# Redesigning a nanobody against a Streptomyces DUF1902 protein

The target is a DUF1902 domain-containing protein from Streptomyces, possibly just one domain of it. The binding site spans its N-terminal tail, neighbouring strands and a helix with both hydrophobic and charged side chains.

Target sequence: MATTTYWTWIVECDEPGTGRRIASEGEVLAPLDATEQEIRQRLFPDLTAELQRRYGAGFQVEDLAPSCRFDRK

Starting nanobody: EVQLQASGGGFVQPGGSLRLSCAASGATFSTGVVGWFRQAPGKEREFVSAIDWSDGDEHYYADSVKGRFTISRDNSKNTVYLQMNSLRAEDTATYYCAWSDGYIFRDGADYWGQGTQVTVSS

Structure prediction before any mutation:
Amino acid sequence: MATTTYWTWIVECDEPGTGRRIASEGEVLAPLDATEQEIRQRLFPDLTAELQRRYGAGFQVEDLAPSCRFDRK
Amino acid sequence: EVQLQASGGGFVQPGGSLRLSCAASGATFSTGVVGWFRQAPGKEREFVSAIDWSDGDEHYYADSVKGRFTISRDNSKNTVYLQMNSLRAEDTATYYCAWSDGYIFRDGADYWGQGTQVTVSS
């Protein structure tokens, strides 16, 4: 029985302090019954931490939500 | 305790082939997804390929590797393989295997292996 779904995601946002446009994209495999909201809840803490390491502690989860798109494949 | 061991990396010329293996100890791959990710120095870890262990025939590939890489499993050996053909310089990276019974993405999985180095250079 298949138990997973395959999704691509992209986040486009402004770097805090500079205003430079940045983009991050990738893939996620999720349980068959996962919703986009559940995937966001799982992904965003790790993605936020990654962006904070790379671009600074000013990144917030709220900065990502309006710019994030998920495509189930 | 569950441990994943990735192996099979090496040095190869462009156009060459390698087969990576990911074996689990401490548990059997019984459900969920086993995947391969790779990371080159200075770059983010990226998805390569994955197989749904429960279904066995559900395979996923990043666009950059479709047609060149093939993921497979051997239930009797509790092992997942990644056959890499037509290798290119941009495939140079440390390859990590991961296993999860839920979500898997480049920074999140229930279990990660140590990684195996693949270097493609003339």

Residues are numbered sequentially along each chain, not by an antibody scheme. All structures and binding effects here are computed predictions, not measurements. Each trial makes substitutions in the nanobody and is compared with the working design, the best one so far.

Trial 1. Q: How does D52Y/G102A/Y103L affect binding? D52 in CDR2 hydrogen-bonds to target T3 and T4. In CDR3, G102 grazes target L29, A30 and P31, while Y103 rests against A30, P31, A34, I39 and R42. A: Predicted binding suffers badly, and no reliable pose emerges. Losing the hydrogen bonds or the broad ring could each be costly, but the three effects cannot be separated here.

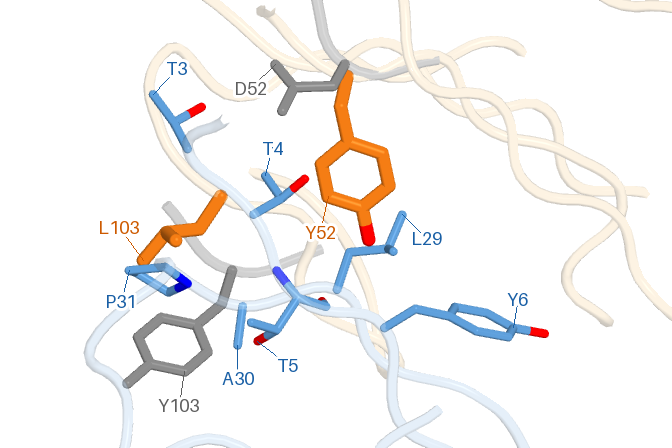
Y103L and D52Y laid onto the earlier pose near target T3, T4, A30 and P31, with old side chains gray, new ones orange and target residues blue. The close-ups each come from a single predicted structure, whose polar contacts are dashed; the description keeps to bonds found in a majority of the models.

Trial 2. Q: Would you expect S54N to loosen the nanobody's hold? This CDR2 serine sits against target T3. A: Yes, the modelled hold loosens, and the pose becomes uncertain. Asparagine may be too large for this spot beside the target's tail.

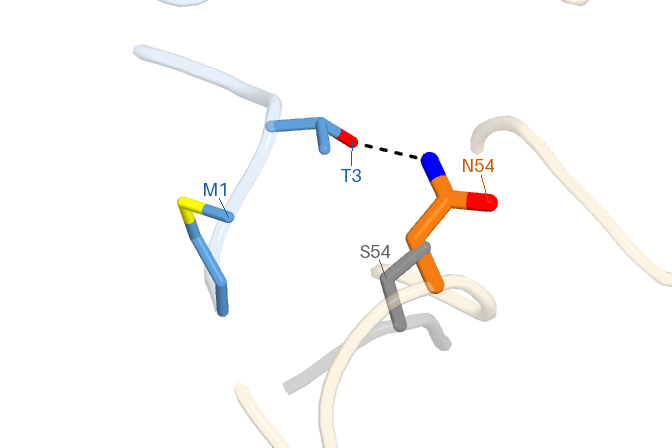
S54N with target M1 and T3.

Trial 3. Q: Is G32Y/V33F/D107K predicted to be the better binder? In CDR1, G32 has no consistent contact and V33 touches target L29. D107 in CDR3 lies near the like-charged target E50. A: No, it is predicted to be far worse, with no dependable pose. Lysine should suit an acidic neighbour, but any benefit could be swamped by crowding from two new rings.

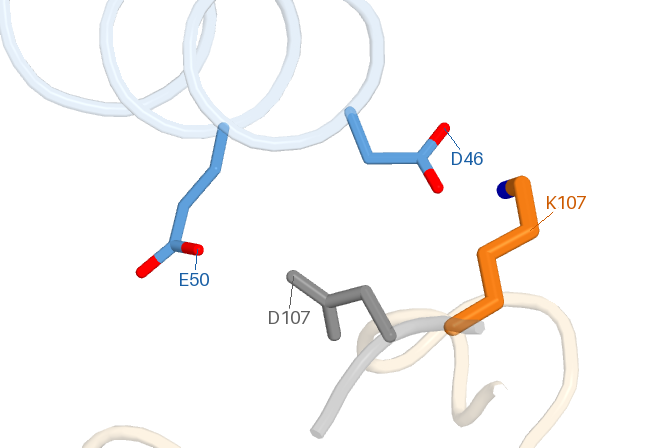
D107K laid onto the earlier pose, near target D46 and E50.

Trial 4. Q: Does G102A alone make the association less stable? The glycine only brushes target L29, A30 and P31. A: Yes, the computed association is much less stable, and the nanobody has no clear placement. Such light contacts do not explain the loss. CDR3 may need a backbone shape that favours glycine, or there may be no room for even a methyl group.

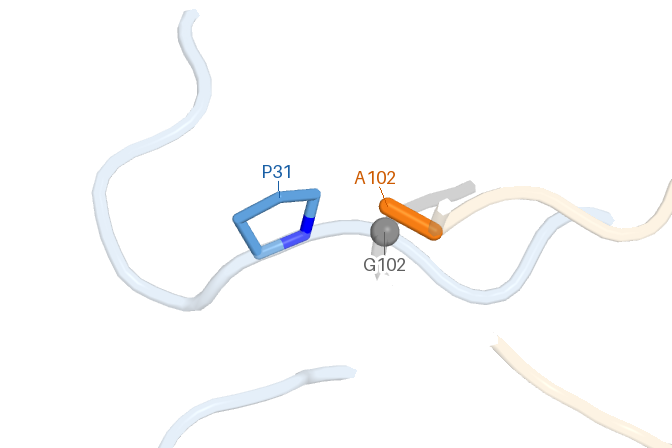
G102A with target P31.

Trial 5. Q: What does S54D do to binding? It replaces the serine next to target T3 with an acid. A: Binding is predicted to suffer, and the pose is unresolved. Since neutral asparagine also loses, size or shape is a likelier cause than charge alone.

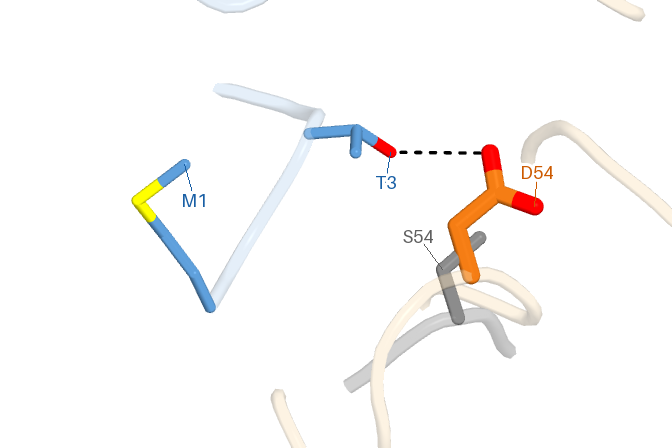
S54D with target M1 and T3.

Trial 6. Q: Should V33T/D52L/F105Y weaken the hold? V33 touches target L29, D52 hydrogen-bonds to T3 and T4, and F105 in CDR3 lies against V28, L43 and D46. A: Yes, the predicted hold is far weaker, without a trustworthy pose. Leucine cannot make aspartate's side-chain hydrogen bonds, and the other two substitutions put hydroxyls near hydrophobic surface. Any of these might contribute.

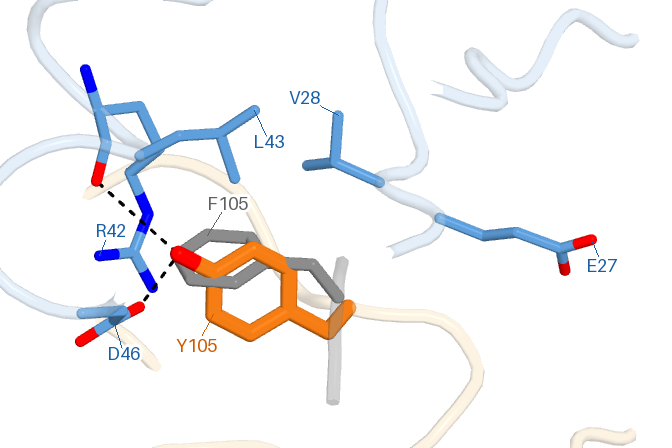
F105Y with target V28, R42, L43 and D46.

Trial 7. Q: Does A50S/D55A/G102Y come out as the better binder? In CDR2, A50 skims target L29 and D55 contacts M1 and A2. G102 lies lightly along target L29 to P31. A: No, it is predicted to be much worse, and no convincing pose appears. Given the result with alanine at 102, tyrosine there could be enough to explain it.

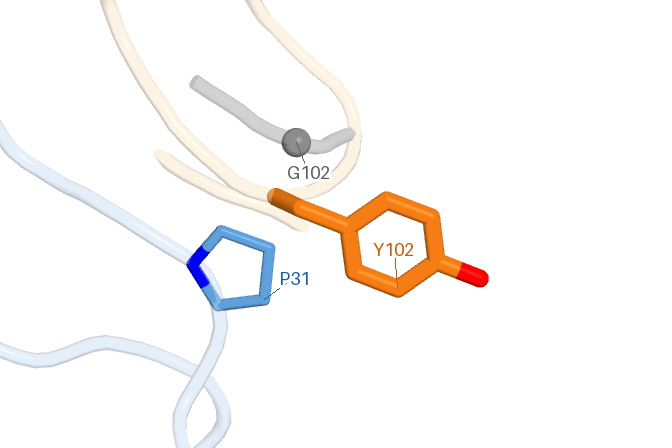
G102Y laid onto the earlier pose, next to target P31.

Trial 8. Q: Does A50D/D55G/I104F destabilise the complex? A50 just reaches target L29, and D55 meets M1 and A2. I104 in CDR3 both leans on L29 and shares a backbone hydrogen bond with it. A: Yes, modelled stability falls sharply, leaving the pose in doubt. A charge beside the leucine or a rigid ring at 104 are plausible causes, though neither is isolated.

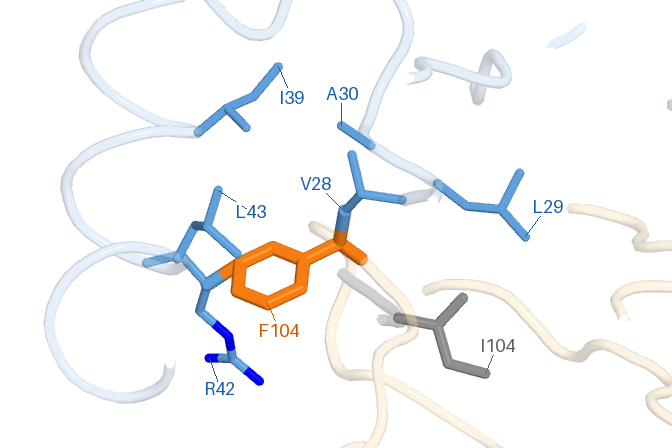
I104F with target V28, L29, A30 and I39.

Trial 9. Q: What is the effect of I104M on binding? The isoleucine contacts target L29 through both side chain and backbone. A: Predicted binding improves greatly, and this becomes the working design. M104 keeps both interactions, and the nanobody's D107 now touches target D46. So small a change in contacts hardly explains the gain, but a flexible, unbranched hydrophobic chain may let CDR3 settle more comfortably.

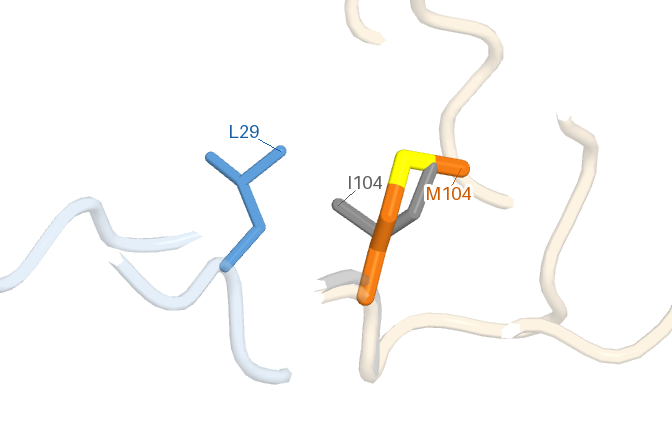
I104M with target L29.

Trial 10. Q: Would E58T loosen the hold? This CDR2 glutamate rests on target A2. A: No, the predicted hold is essentially unchanged, and the substitution is not kept. T58 still touches A2. The nanobody's D52 and S54 gain contact with target A2 and T3 respectively, while its D55 loses a hydrogen bond to the M1 backbone. The charge at 58 seems dispensable.

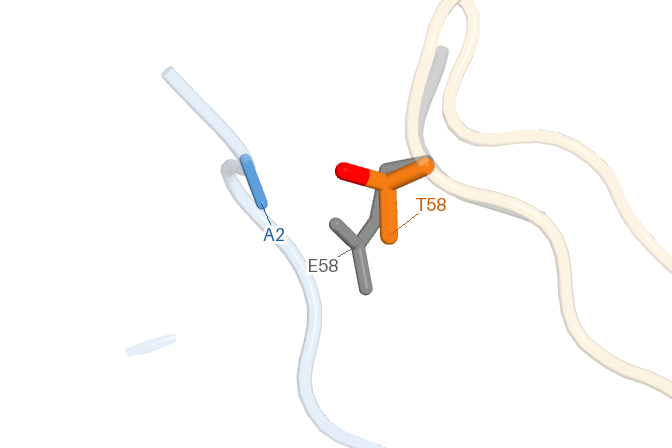
E58T with target A2.

Trial 11. Q: Is F29L/D107N/G108D predicted to bind better? The nanobody's F29, in CDR1, makes no regular contact. In CDR3, D107 touches target D46 and lies near E50, both acidic, while G108 grazes D46. A: Yes, it is predicted better, and all three substitutions join the working design. N107 hydrogen-bonds to D46, D108 forms a salt bridge with target R42, and the new leucine stays off the interface. The nanobody's R106 gains a salt bridge to D46 but leaves target W9 and S24. Its V33 gains contact with target T4, while its Y60 loses a hydrogen bond there. Better charge matching along the helix probably helps, though no single substitution can take the credit.

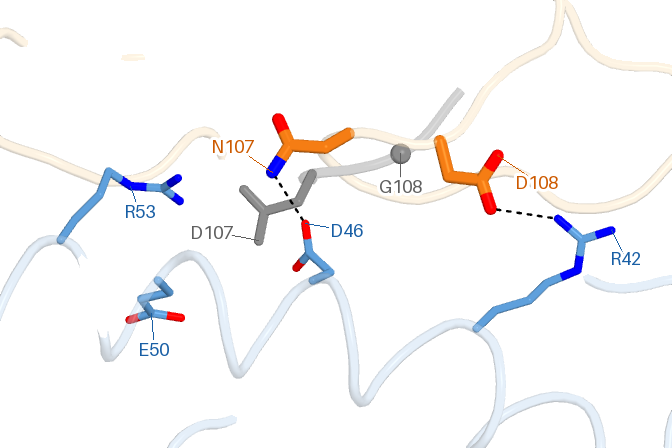
D107N and G108D with target R42, D46, E50 and R53.

Trial 12. Q: Does F105L make the association less stable? The ring now contacts target V28, R42, L43 and D46. A: No, the computed association becomes more stable, and L105 is carried forward. It keeps V28, R42 and L43 but no longer reaches D46. Leucine may fit the hydrophobic patch between strand and helix without pressing on the acid.

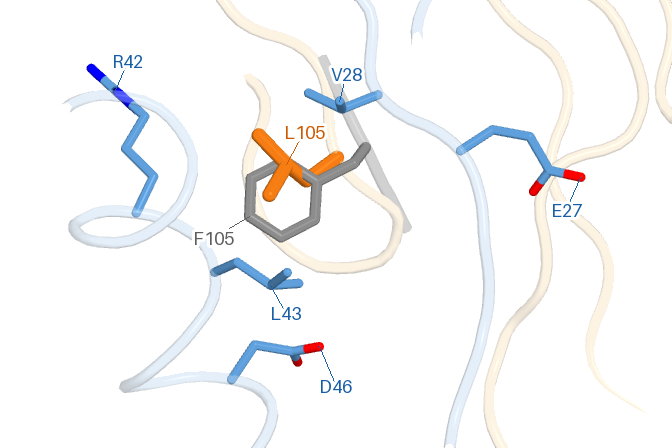
F105L with target V28, R42, L43 and D46.

Trial 13. Q: How does binding respond to D52E/G102D/L105V? D52 hydrogen-bonds to target T3 and T4, G102 brushes L29 to P31, and L105 sits on V28, R42 and L43. A: Predicted binding suffers heavily. E52 keeps the hydrogen bonds and also touches A2, D102 meets P31, and V105 trades R42 and L43 for D46. The nanobody's Y60 and R106 regain target T4 and W9 respectively. Losing the glycine and shortening the leucine are the likelier culprits, though the blame cannot be divided.

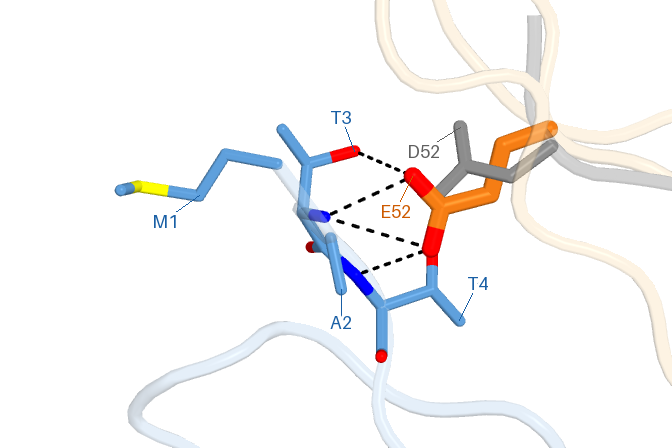
D52E with target M1, A2, T3 and T4.

Trial 14. Q: Would you expect Y103D/L105F/D108N to slacken the hold? Y103 spans target A30, P31, A34, I39 and R42, L105 meets V28, R42 and L43, and D108 pairs with R42. A: Yes, the modelled hold loosens greatly, and no firm pose is found. The variant gives up a broad ring and a salt bridge while restoring the less favoured phenylalanine, so the losses may add up.

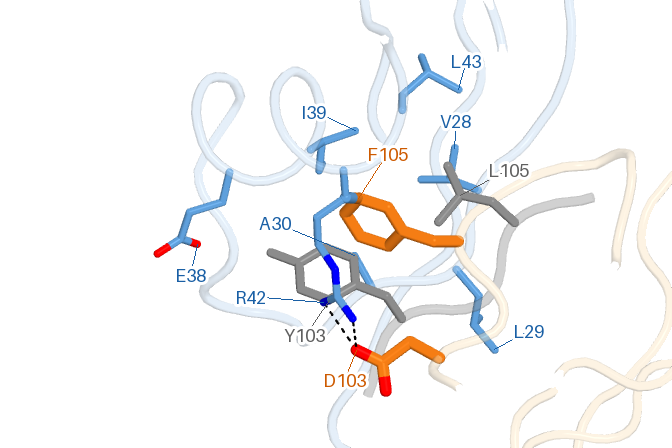
Y103D and L105F with target V28, A30, I39, R42 and L43.

Trial 15. Q: Is R106F predicted to make a better binder? This CDR3 arginine forms salt bridges with target D46 and E50. A: No, it is predicted far worse, with an unreliable pose. A neutral ring cannot pair with either acid, which probably removes an anchor on the helix.

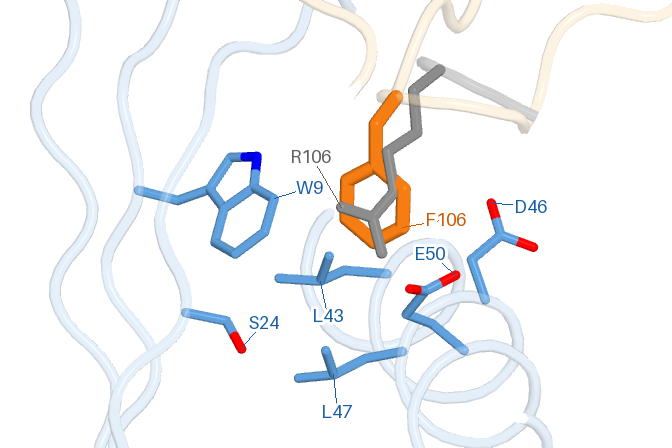
R106F with target W9, D46, L47 and E50.

Trial 16. Q: Does G56S lower the stability of the complex? This CDR2 glycine makes only glancing contact with target M1. A: No, predicted stability is about the same, and the working design keeps its glycine. S56 has no lasting target contact, so it probably has little to add or disturb.

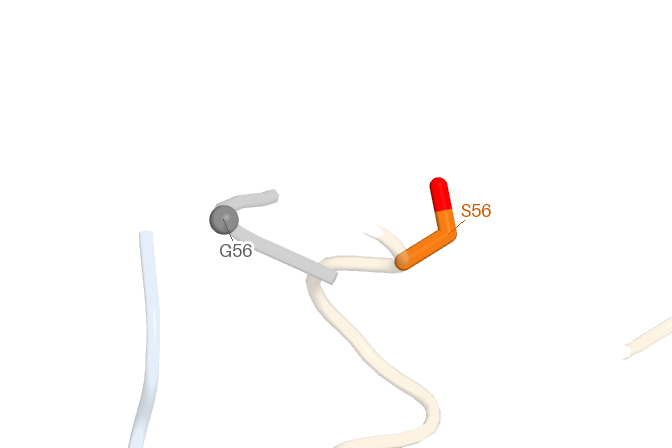
G56S, with the old binder laid onto the new pose and no target residue near enough to draw.

Trial 17. Q: What does V33W/L105T/N107P do to binding? V33 now touches target T4, L105 lies on V28, R42 and L43, and N107 hydrogen-bonds to D46. A: Predicted binding drops steeply, with no credible pose. Tryptophan may crowd the tail, threonine offers less hydrophobic surface, and proline removes the amide while constraining the loop. Their shares are unknown.

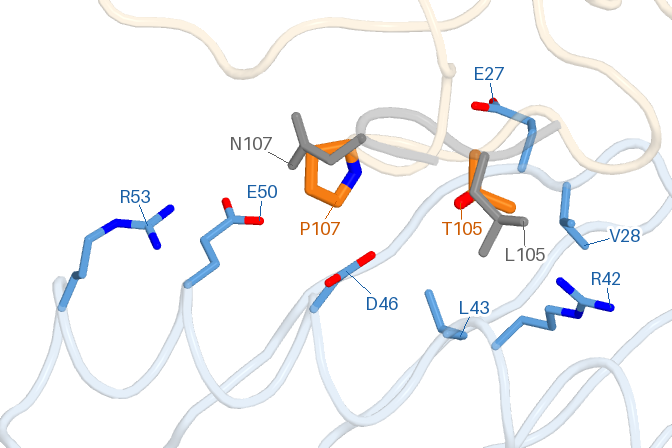
L105T and N107P with target V28, R42, L43 and D46.

Trial 18. Q: Would R106E loosen the hold? The arginine bridges target D46 and E50. A: Yes, the predicted hold is much looser. Both salt bridges vanish, E106 sits near the like-charged E50, and the nanobody's L105 loses contact with target R42. Together with the phenylalanine result, this suggests that the position needs positive charge.

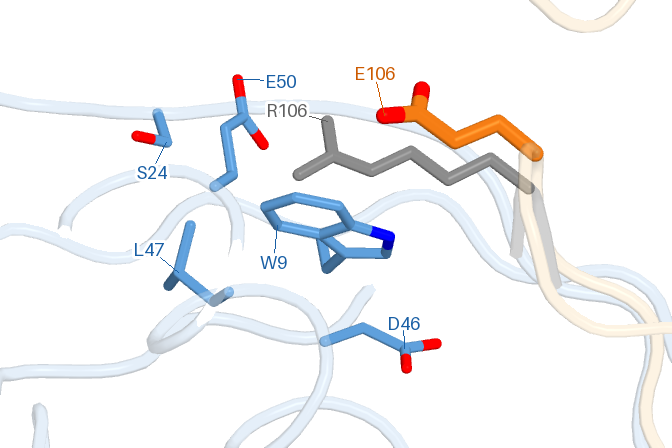
R106E with target W9, D46 and E50.

Trial 19. Q: Is M104Q the better binder? The methionine lies against target L29 and shares a backbone hydrogen bond with it. A: No, it is predicted much worse, and its placement is uncertain. Glutamine is also flexible and of similar length, so its polar amide is the likely mismatch with the leucine.

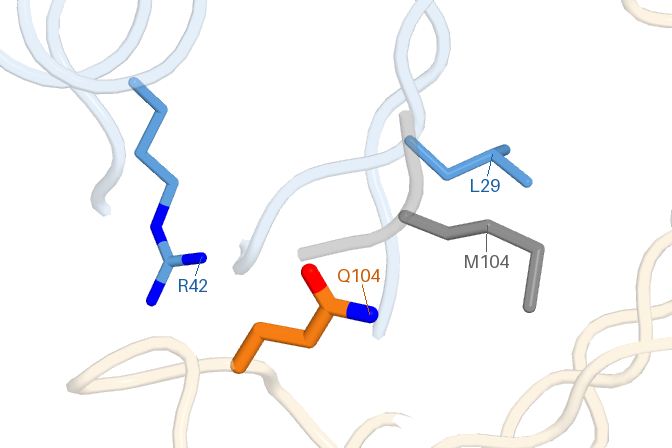
M104Q laid onto the earlier pose, near target L29 and R42.

The best design overall comes from trial 12 and carries F29L/I104M/F105L/D107N/G108D. It is predicted to bind far better than the starting nanobody, with a confidently modelled interface.

Final nanobody: EVQLQASGGGFVQPGGSLRLSCAASGATLSTGVVGWFRQAPGKEREFVSAIDWSDGDEHYYADSVKGRFTISRDNSKNTVYLQMNSLRAEDTATYYCAWSDGYMLRNDADYWGQGTQVTVSS

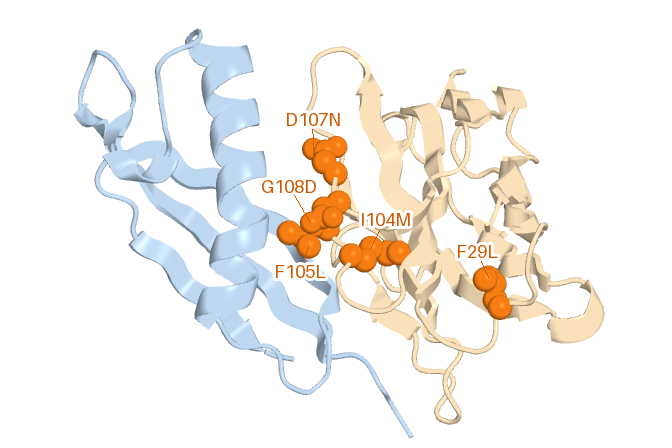
The whole final complex, with the target pale blue, the nanobody pale orange and side chains that differ from the start as orange spheres.

So what does this target want? The predictions favour a CDR3 that offers hydrophobic side chains to the surface between strand and helix, then matches the helix's charges. That means glycine at 102, methionine at 104 against target L29, and leucine at 105 against V28 and L43. Y103 covers a broad patch, though it is never replaced alone. Arginine at 106 pairs with target D46 and E50, while N107 and D108, favoured as part of a group, meet D46 and R42 respectively.

At the target's tail, the predictions favour keeping D52 for its hydrogen bonds to T3 and T4, and a small serine at 54. The nanobody's framework residues F47 and Y60, untested here, rest on target Y6. Positions 56 and 58 tolerate the small polar replacements tried.

The predictions argue against adding a side chain at 102, enlarging 54, making 104 polar or removing the positive charge at 106. New aromatic rings also appear only in losing variants, although mostly alongside other substitutions.